# A nanobody at a glutamate of bacteriophage Gp15

A glutamate stands out on one helix of the target, the bacteriophage Gp15 protein from Pseudobutyrivibrio. It brings a negative charge to a site that also holds a lysine, an arginine and a patch of aliphatic and aromatic side chains. The binder is a nanobody (VHH) of 121 residues. Every structure and binding judgment here comes from prediction, and none from measurement.

Target sequence: MATTKARRTNERFYDAYLDFDCQLCELLGVEKDGVQAYRMRMKEAWYEAKELIPEWESIDQRLEVIRERYQVLKQGKSKFDDVHGKDEDVVWIQIFRERLDAQADPLAKYSKLSFEKKKKDKGIFQKLGKLFK

Starting binder sequence: QVQLVESGGGLVQPGGSLRLSCAASGFPIENNELNWVRQPPGKGLEWVSDIVNPLGLITYVDSVEGRFTIIRDNDKKMVYLQMTSLKTEDTAVYYCAKDFNLAPLGSGDHEGQGTQVTVSS

A model of the two together, with the target as the first chain:
């Protein structure tokens, strides 16, 4: 029972991760390892984005954890007999993919929020410029 | 202790309206991202909407955009989901969730029981 359930969960996780990684490859224009490519884009904006998006760091950490789990499963069973995919990761991936489709993922949010911050900063600067001319 | 309590669900006819409430405590909602997710009968969880503090960026899944409005009241520590033009496919248990680590819905980070919305003639 537990071994059969664990095998089905591993298979669901493995398939969910591959679809997710492929979606990110298409989004980012890379041939492979779309999850890591996404994380590299997050690192490029790290210091500003952490201030604008409270979950920036925790999302990056979650992406690394699921990528590591996938790599262990991909390497085969002979080295890590106790490694199991988790249903929570499958749900997390499904929700994240929906967010990607809605442009509500961290990178899309950062792009929009940084643009809005620039508009507000320019408005304040223009108002202050009028007062001190 | 983080706590999120959903309310405001009920039975409505197609085309009707409801406002769901999420009472948040144990953290400053003005400094967090808050989400609505839902679980239709016999299906998995679906993301609905979020609001990002402090700039108030709001995003919706395509199927509810234009019909649902997420609203935050920092003074009352409340988040609302104003739903209009309800459809039978909106029938679900609705959950309010803190942050985007949604994997523990049903296990830990999400403490609420959800609120049932039923759209039926």
């Amino acid at each position: 029972m537990a071994t059969t359930k664990a095998r089905r969960t591993n298979e669901r996780f493995y398939d969910a991760y591959l679809d997710f990684d492929c979606q990110l490859c298409e989004l980012l224009g890379v041939e492979k390892d779309g999850v890591q490519a996404y994380r590299m884009r997050m690192k490029e904006a790290w210091y500003e984005a952490k201030e604008l998006i409270p979950e920036w760091e925790s999302i990056d950490q979650r992406l690394e954890v699921i990528r590591e789990r996938y790599q262990v499963l991909k390497q085969g069973k002979s080295k890590f007999d106790d490694v199991h995919g988790k249903d929570e990761d499958v749900v997390w991936i499904q929700i994240f993919r929906e967010r990607l489709d809605a442009q509500a993922d961290p990178l899309a949010k950062y792009s929009k929020l940084s643009f809005e911050k620039k508009k507000k900063d320019k408005g304040i600067f223009q108002k202050l410029g009028k007062l001190f001319k | 202790q983080v706590q999120l309590v959903e309310s405001g669900g009920g039975l409505v006819q197609p085309g009707g309206s409801l406002r769901l409430s999420c009472a948040a405590s144990g953290f400053p909602i003005e400094n967090n991202e808050l989400n609505w997710v839902r679980q239709p009968p016999g299906k998995g969880l679906e993301w609905v909407s979020d609001i990002v503090n402090p700039l108030g960026l709001i995003t919706y899944v395509d199927s509810v955009e234009g019909r649902f409005t997420i609203i935050r009241d920092n003074d009352k520590k409340m988040v609302y989901l104003q739903m209009t033009s309800l459809k039978t496919e909106d029938t679900a248990v609705y959950y309010c969730a803190k942050d985007f680590n949604l994997a523990p819905l049903g296990s830990g980070d999400h403490e609420g029981q959800g609120t049932q919305v039923t759209v039926s003639s």

Residues are numbered sequentially along each chain, without an antibody numbering scheme. The glutamate is target E55, and at the start two binder acids, E33 and D99, lie near it. Binder D50 forms a salt bridge with target K109, while binder W47, F100 and L102 rest along the helix bearing target I95 and R99. Each mutant is made from, and compared with, the best design so far, called the parent.

## Facing the glutamate: the first binder loop

Carrying E to N at position 33, the binder is predicted to bind better than the parent. Binder E33 lies against target P54 and E55, setting one carboxylate beside another. N33 gives up the proline contact but stays against E55 and forms a hydrogen bond with it. The gain probably comes from replacing a repelling charge with a neutral amide that can donate to the acid. This mutant becomes the parent.

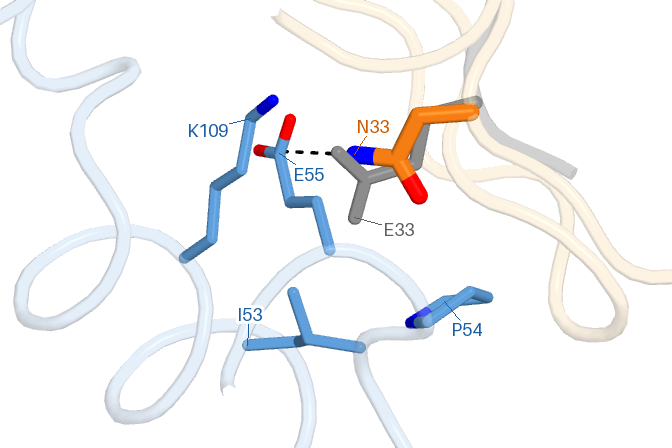
E to N at binder position 33, with the old side chain in gray, the new one in orange, and target I53, P54, E55 and K109 in blue. Throughout, dashed lines are the polar contacts of just the one model drawn; some don't hold up in repeat predictions, and the text doesn't count them.

After P to D at position 28, the computed affinity for the target is higher. Neither the proline nor the aspartate keeps up any contact with the target, so the interface offers no direct explanation. The edit is kept, and the parent now carries D28 and N33.

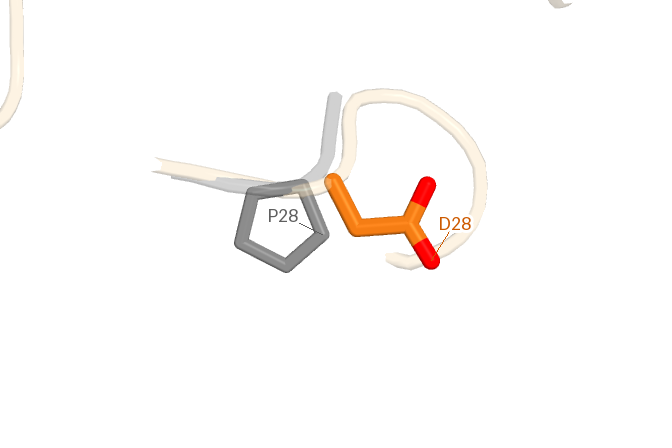
P to D at binder position 28, with no target residue near enough to be drawn.

## Beside the target lysine

The sequence containing V to N at position 52 is expected to bind the target more loosely. In the parent, binder V52 sits against target I53 and K109. The asparagine keeps the lysine contact and adds a hydrogen bond to the backbone of target L52, but it loses I53. The new bond apparently does not repay the lost nonpolar contact and the cost of taking an amide out of water. V52 stays.

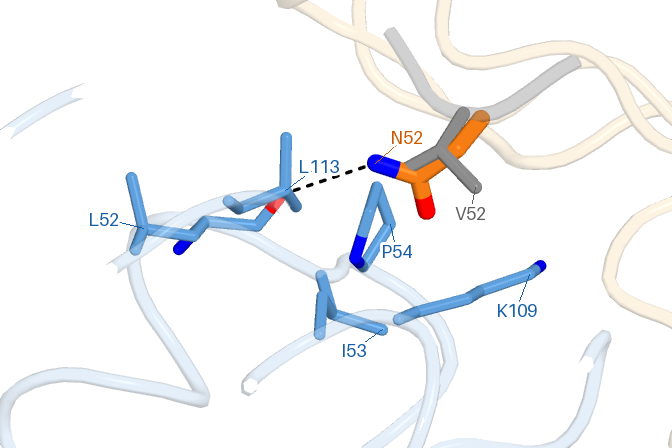
V to N at binder position 52, with target L52, I53, P54, K109 and L113.

With V to D at position 52, the predicted affinity falls. Binder D52 forms a salt bridge with target K109, but it also comes close to the negative charge of target E55 and no longer touches I53. Binder N33 loses its hydrogen bond to E55 as well. An acid that reaches the lysine from here seems unable to avoid the glutamate, and the edit is dropped.

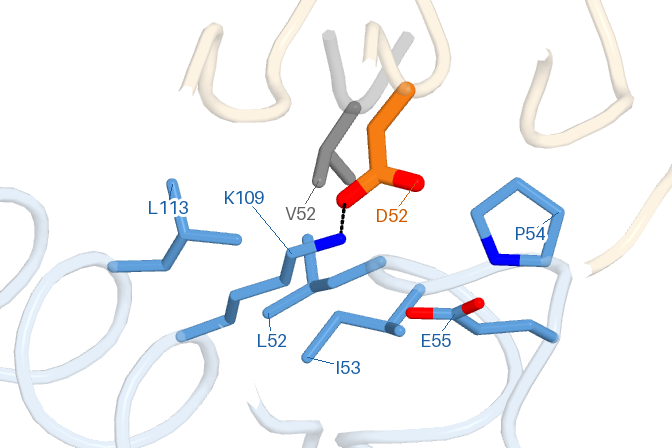
V to D at binder position 52, with nearby target residues including I53, E55 and K109.

## The charged centre and its flanks

On the prediction, I would call D to T at position 99 a heavy loss for binding. Binder D99, in the third binding loop, rests against target E55. With threonine there, the binder cannot be placed reliably on the target, so there are no new contacts to interpret. Removing an acid near E55 helps in the model at position 33, but the lesson does not transfer to this edit. The parent keeps D99.

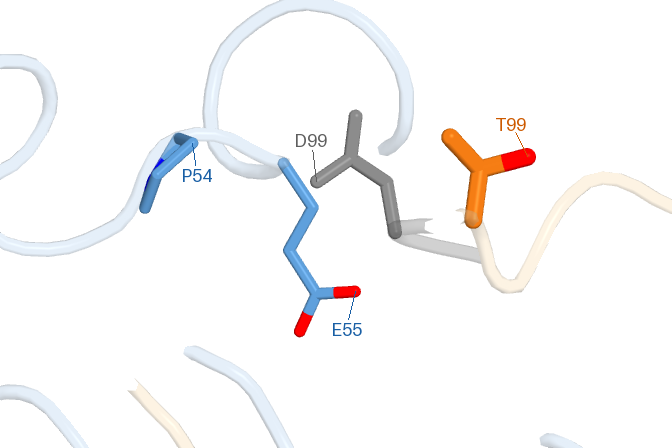
D to T at binder position 99, with target P54 and E55.

Carrying T to R at position 59, the binder is severely impaired in modelled binding. Binder T59 touches A104 in a target loop, whereas the arginine mutant finds no convincing binding arrangement. A long cationic side chain may fit poorly in a region bordered by target lysines and an arginine, though this is conjecture. T59 is retained.

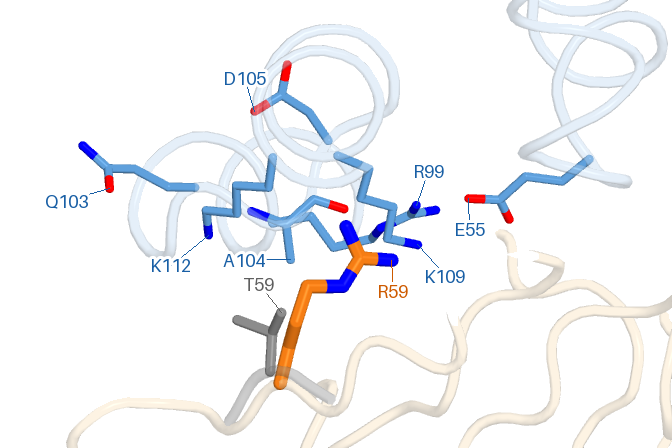
T to R at binder position 59, overlaid on the parent's pose, with target residues including R99, A104, K109 and K112.

After D to L at position 99, the expected affinity is much lower. The leucine lies against target R99, whereas the aspartate lies against E55. Other contacts suffer too: binder V52 leaves target I53, and binder F100 leaves target I95 and F96. Leucine is branched much like aspartate but is nonpolar, and it appears to shift the binder's whole seating. The parent is unchanged.

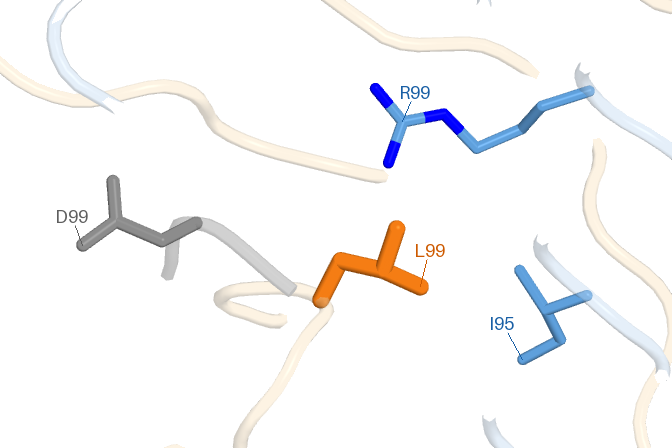
D to L at binder position 99, with the parent overlaid on the mutant's pose beside target I95 and R99.

The sequence containing T to V at position 59 is predicted to hold the target far more loosely. Valine has nearly the shape of threonine and touches the same target residue, A104, so the contacts do not account for the drop. Both replacements at this position remove a hydroxyl, which may matter for solvation or for the binder's own structure. Threonine stays.

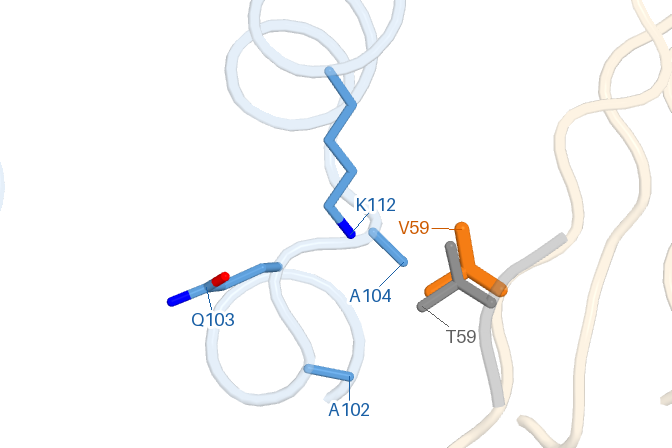
T to V at binder position 59, with target A102, Q103, A104 and K112.

With D to W at position 99, the computed affinity falls sharply. A large indole replaces the small acid that meets target E55, and no dependable complex emerges. Crowding could contribute, but bulk alone would not explain the similar result with threonine. The edit is discarded.

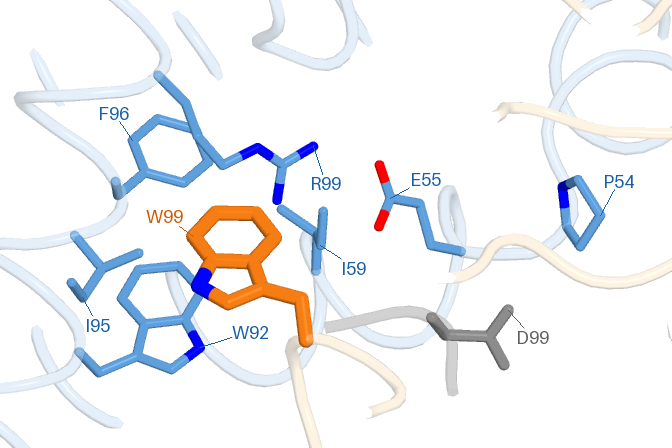
D to W at binder position 99, overlaid on the parent's pose, with target residues including E55, W92, F96 and R99.

I would count D to R at position 50 as a major setback for predicted binding. In the parent, binder D50 is close to the like charge of target E55 but forms a salt bridge with target K109. Arginine could in principle pair with the glutamate, yet the mutant has no well-defined position on the target. The likely reading is that pairing with K109 is worth more than relief from E55, and that a cation here is repelled by the lysine. D50 remains.

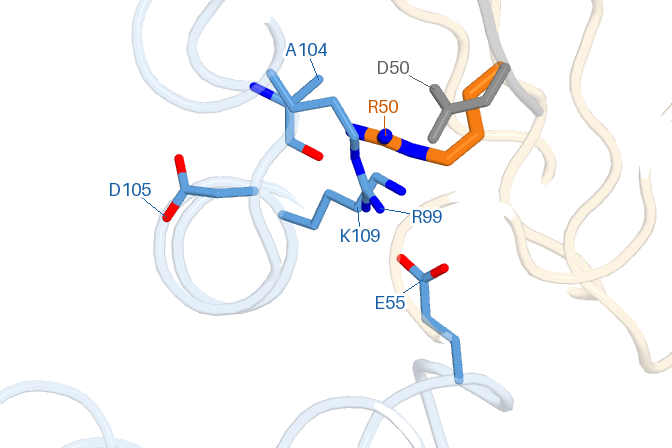
D to R at binder position 50, overlaid on the parent's pose, with target E55, R99, A104, D105 and K109.

Carrying F to R at position 100, the binder is expected to bind far less well than the parent. Binder F100 nestles among target W92, I95, F96 and R99, and the arginine abandons them for a salt bridge with target E55. Elsewhere, binder D99 gains a salt bridge with target R99, binder A103 meets target E88 and W92, and binder D50 is no longer near E55. However, binder N33 loses its hydrogen bond to E55, and binder V52 loses target I53. The new ion pairs seem a poor exchange for covering a hydrophobic patch, and the edit is not kept.

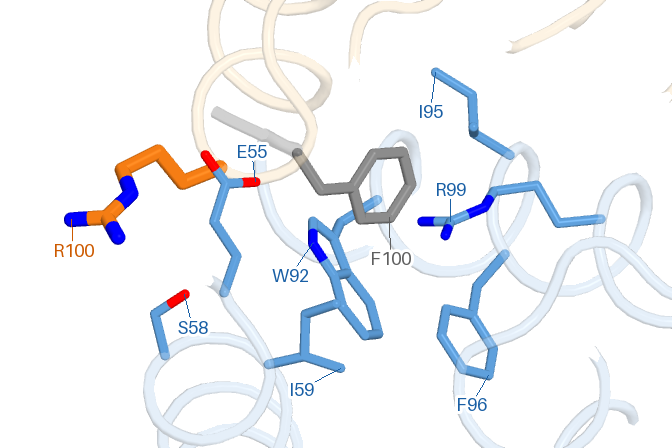
F to R at binder position 100, with target residues including E55, W92, I95, F96 and R99.

After D to H at position 99, the modelled affinity is far lower. Histidine offers hydrogen bonding where the aspartate touches target E55, but the resulting complex is too uncertain to read. Polarity by itself does not appear to be enough, and D99 stays.

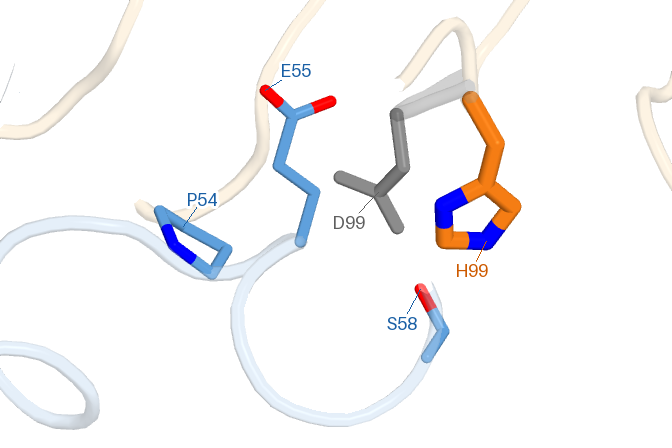
D to H at binder position 99, overlaid on the parent's pose, with target P54, E55 and S58.

The sequence containing V to I at position 52 is computed to bind more weakly. Isoleucine touches target I53 and K109 just as valine does, so the contacts leave the loss unexplained. Taken with the asparagine and aspartate mutants, the result suggests a position sensitive to size as well as polarity. The parent keeps valine.

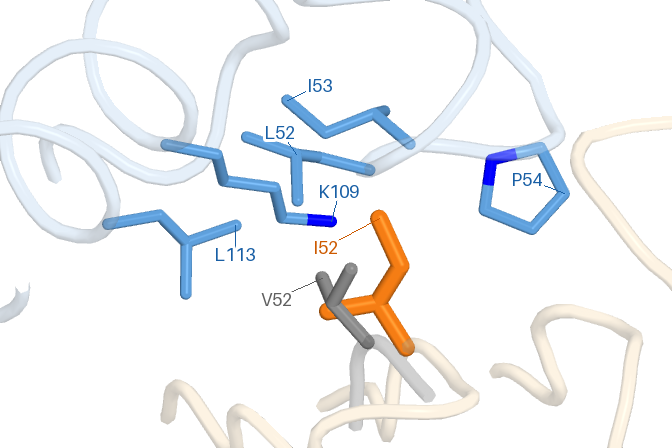
V to I at binder position 52, with target L52, I53, P54, K109 and L113.

With D to Y at position 99, the predicted affinity drops steeply. The parent's aspartate lies against target E55, while the tyrosine mutant yields no trustworthy placement and is set aside. Small polar, aliphatic and aromatic replacements all fare badly here, and all lack the carboxylate. That group may help to shape the binder's own loop, although the target contacts cannot establish this.

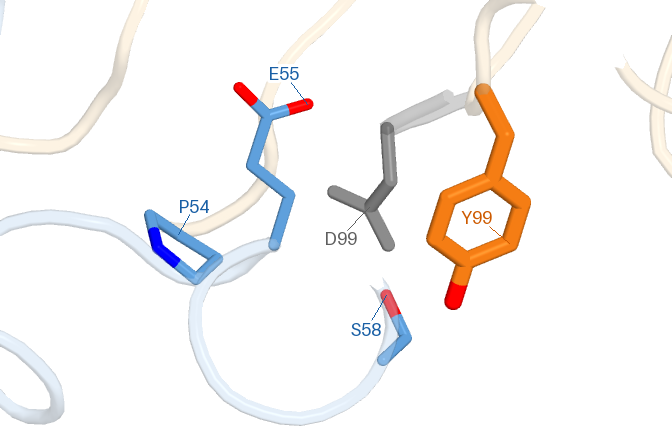
D to Y at binder position 99, overlaid on the parent's pose, with target P54, E55 and S58.

## Along the helix bearing target W92

I would call F to M at position 100 a winner for predicted binding. Methionine preserves the ring's contacts with target W92, I95, F96 and R99. It also reaches target I59 and makes a backbone hydrogen bond to W92, both features of the starting design that the parent lacks. The flexible, nonpolar chain probably follows this surface better than a rigid ring does, and unlike arginine it stays on the patch. The gain comes even though the charge of binder D99 now lies close to target E55. This mutant becomes the parent.

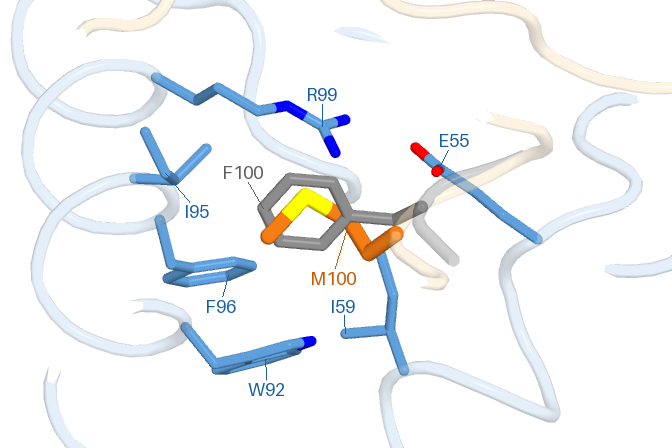
F to M at binder position 100, with target E55, I59, W92, I95, F96 and R99.

Carrying G to V at position 106, the binder is improved in modelled binding. Glycine, having no side chain, makes no lasting contact with the target here. Valine lies against target D87, E88 and V91, plausibly extending the interface over the target valine and the carbon portions of the acidic residues. The edit is carried forward.

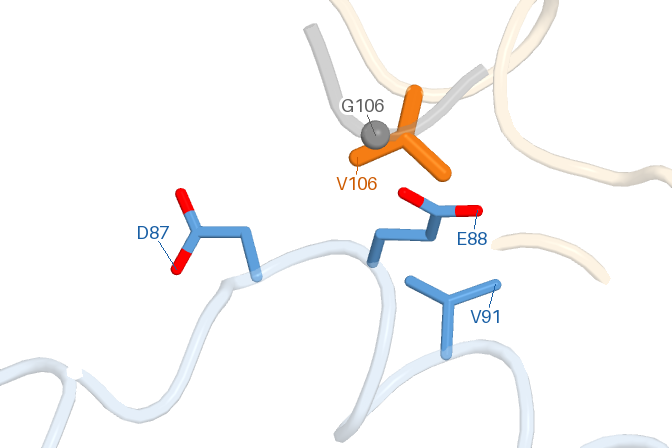
G to V at binder position 106, with target D87, E88 and V91.

## The whole interface

The best design combines P to D at position 28, E to N at position 33, F to M at position 100 and G to V at position 106. It is predicted to bind far better than the starting nanobody, and its interface is modelled with confidence.

Final binder sequence: QVQLVESGGGLVQPGGSLRLSCAASGFDIENNNLNWVRQPPGKGLEWVSDIVNPLGLITYVDSVEGRFTIIRDNDKKMVYLQMTSLKTEDTAVYYCAKDMNLAPLVSGDHEGQGTQVTVSS

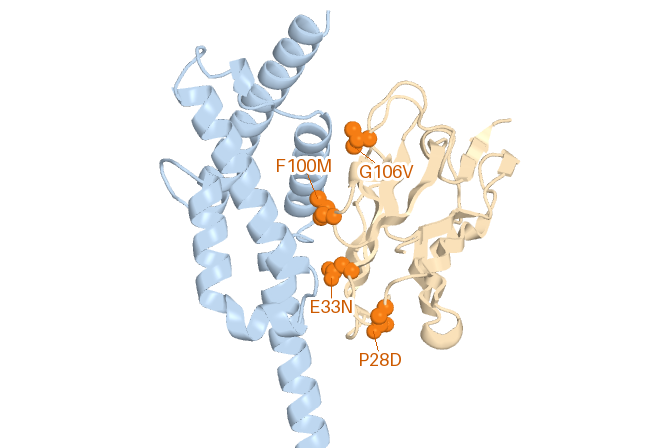
The whole final complex, with the target in pale blue, the binder in pale orange and the side chains that differ from the start as orange spheres.

Around target E55, the predictions favor chemistry matched to each binder position. Position 33 does better with a neutral hydrogen-bond donor than with an acid. Position 50 favors aspartate, which in the final design pairs with target R99 and K109. Position 99 favors aspartate over every replacement tried, despite the neighboring glutamate. Away from the interface, aspartate is also preferred to proline at position 28, for reasons the contacts do not show.

Elsewhere, the predictions favor closely fitted, uncharged binder side chains: methionine at 100 on the hydrophobic patch, valine at 106 against target V91, valine at 52 against target I53 and K109, and threonine at 59 against target A104. Binder L45, W47, L102 and A103 also line the W92 helix, and binder L55 and L57 cover target L113, though none of these is tested by an edit.

The predictions weigh against arginine at binder positions 50, 59 and 100, against polar or larger residues at 52, and against removing the carboxylate at 99 or the hydroxyl at 59. Above all, they favor preserving the nonpolar contacts and the hydrogen bond to target E55 over trading them for a new salt bridge.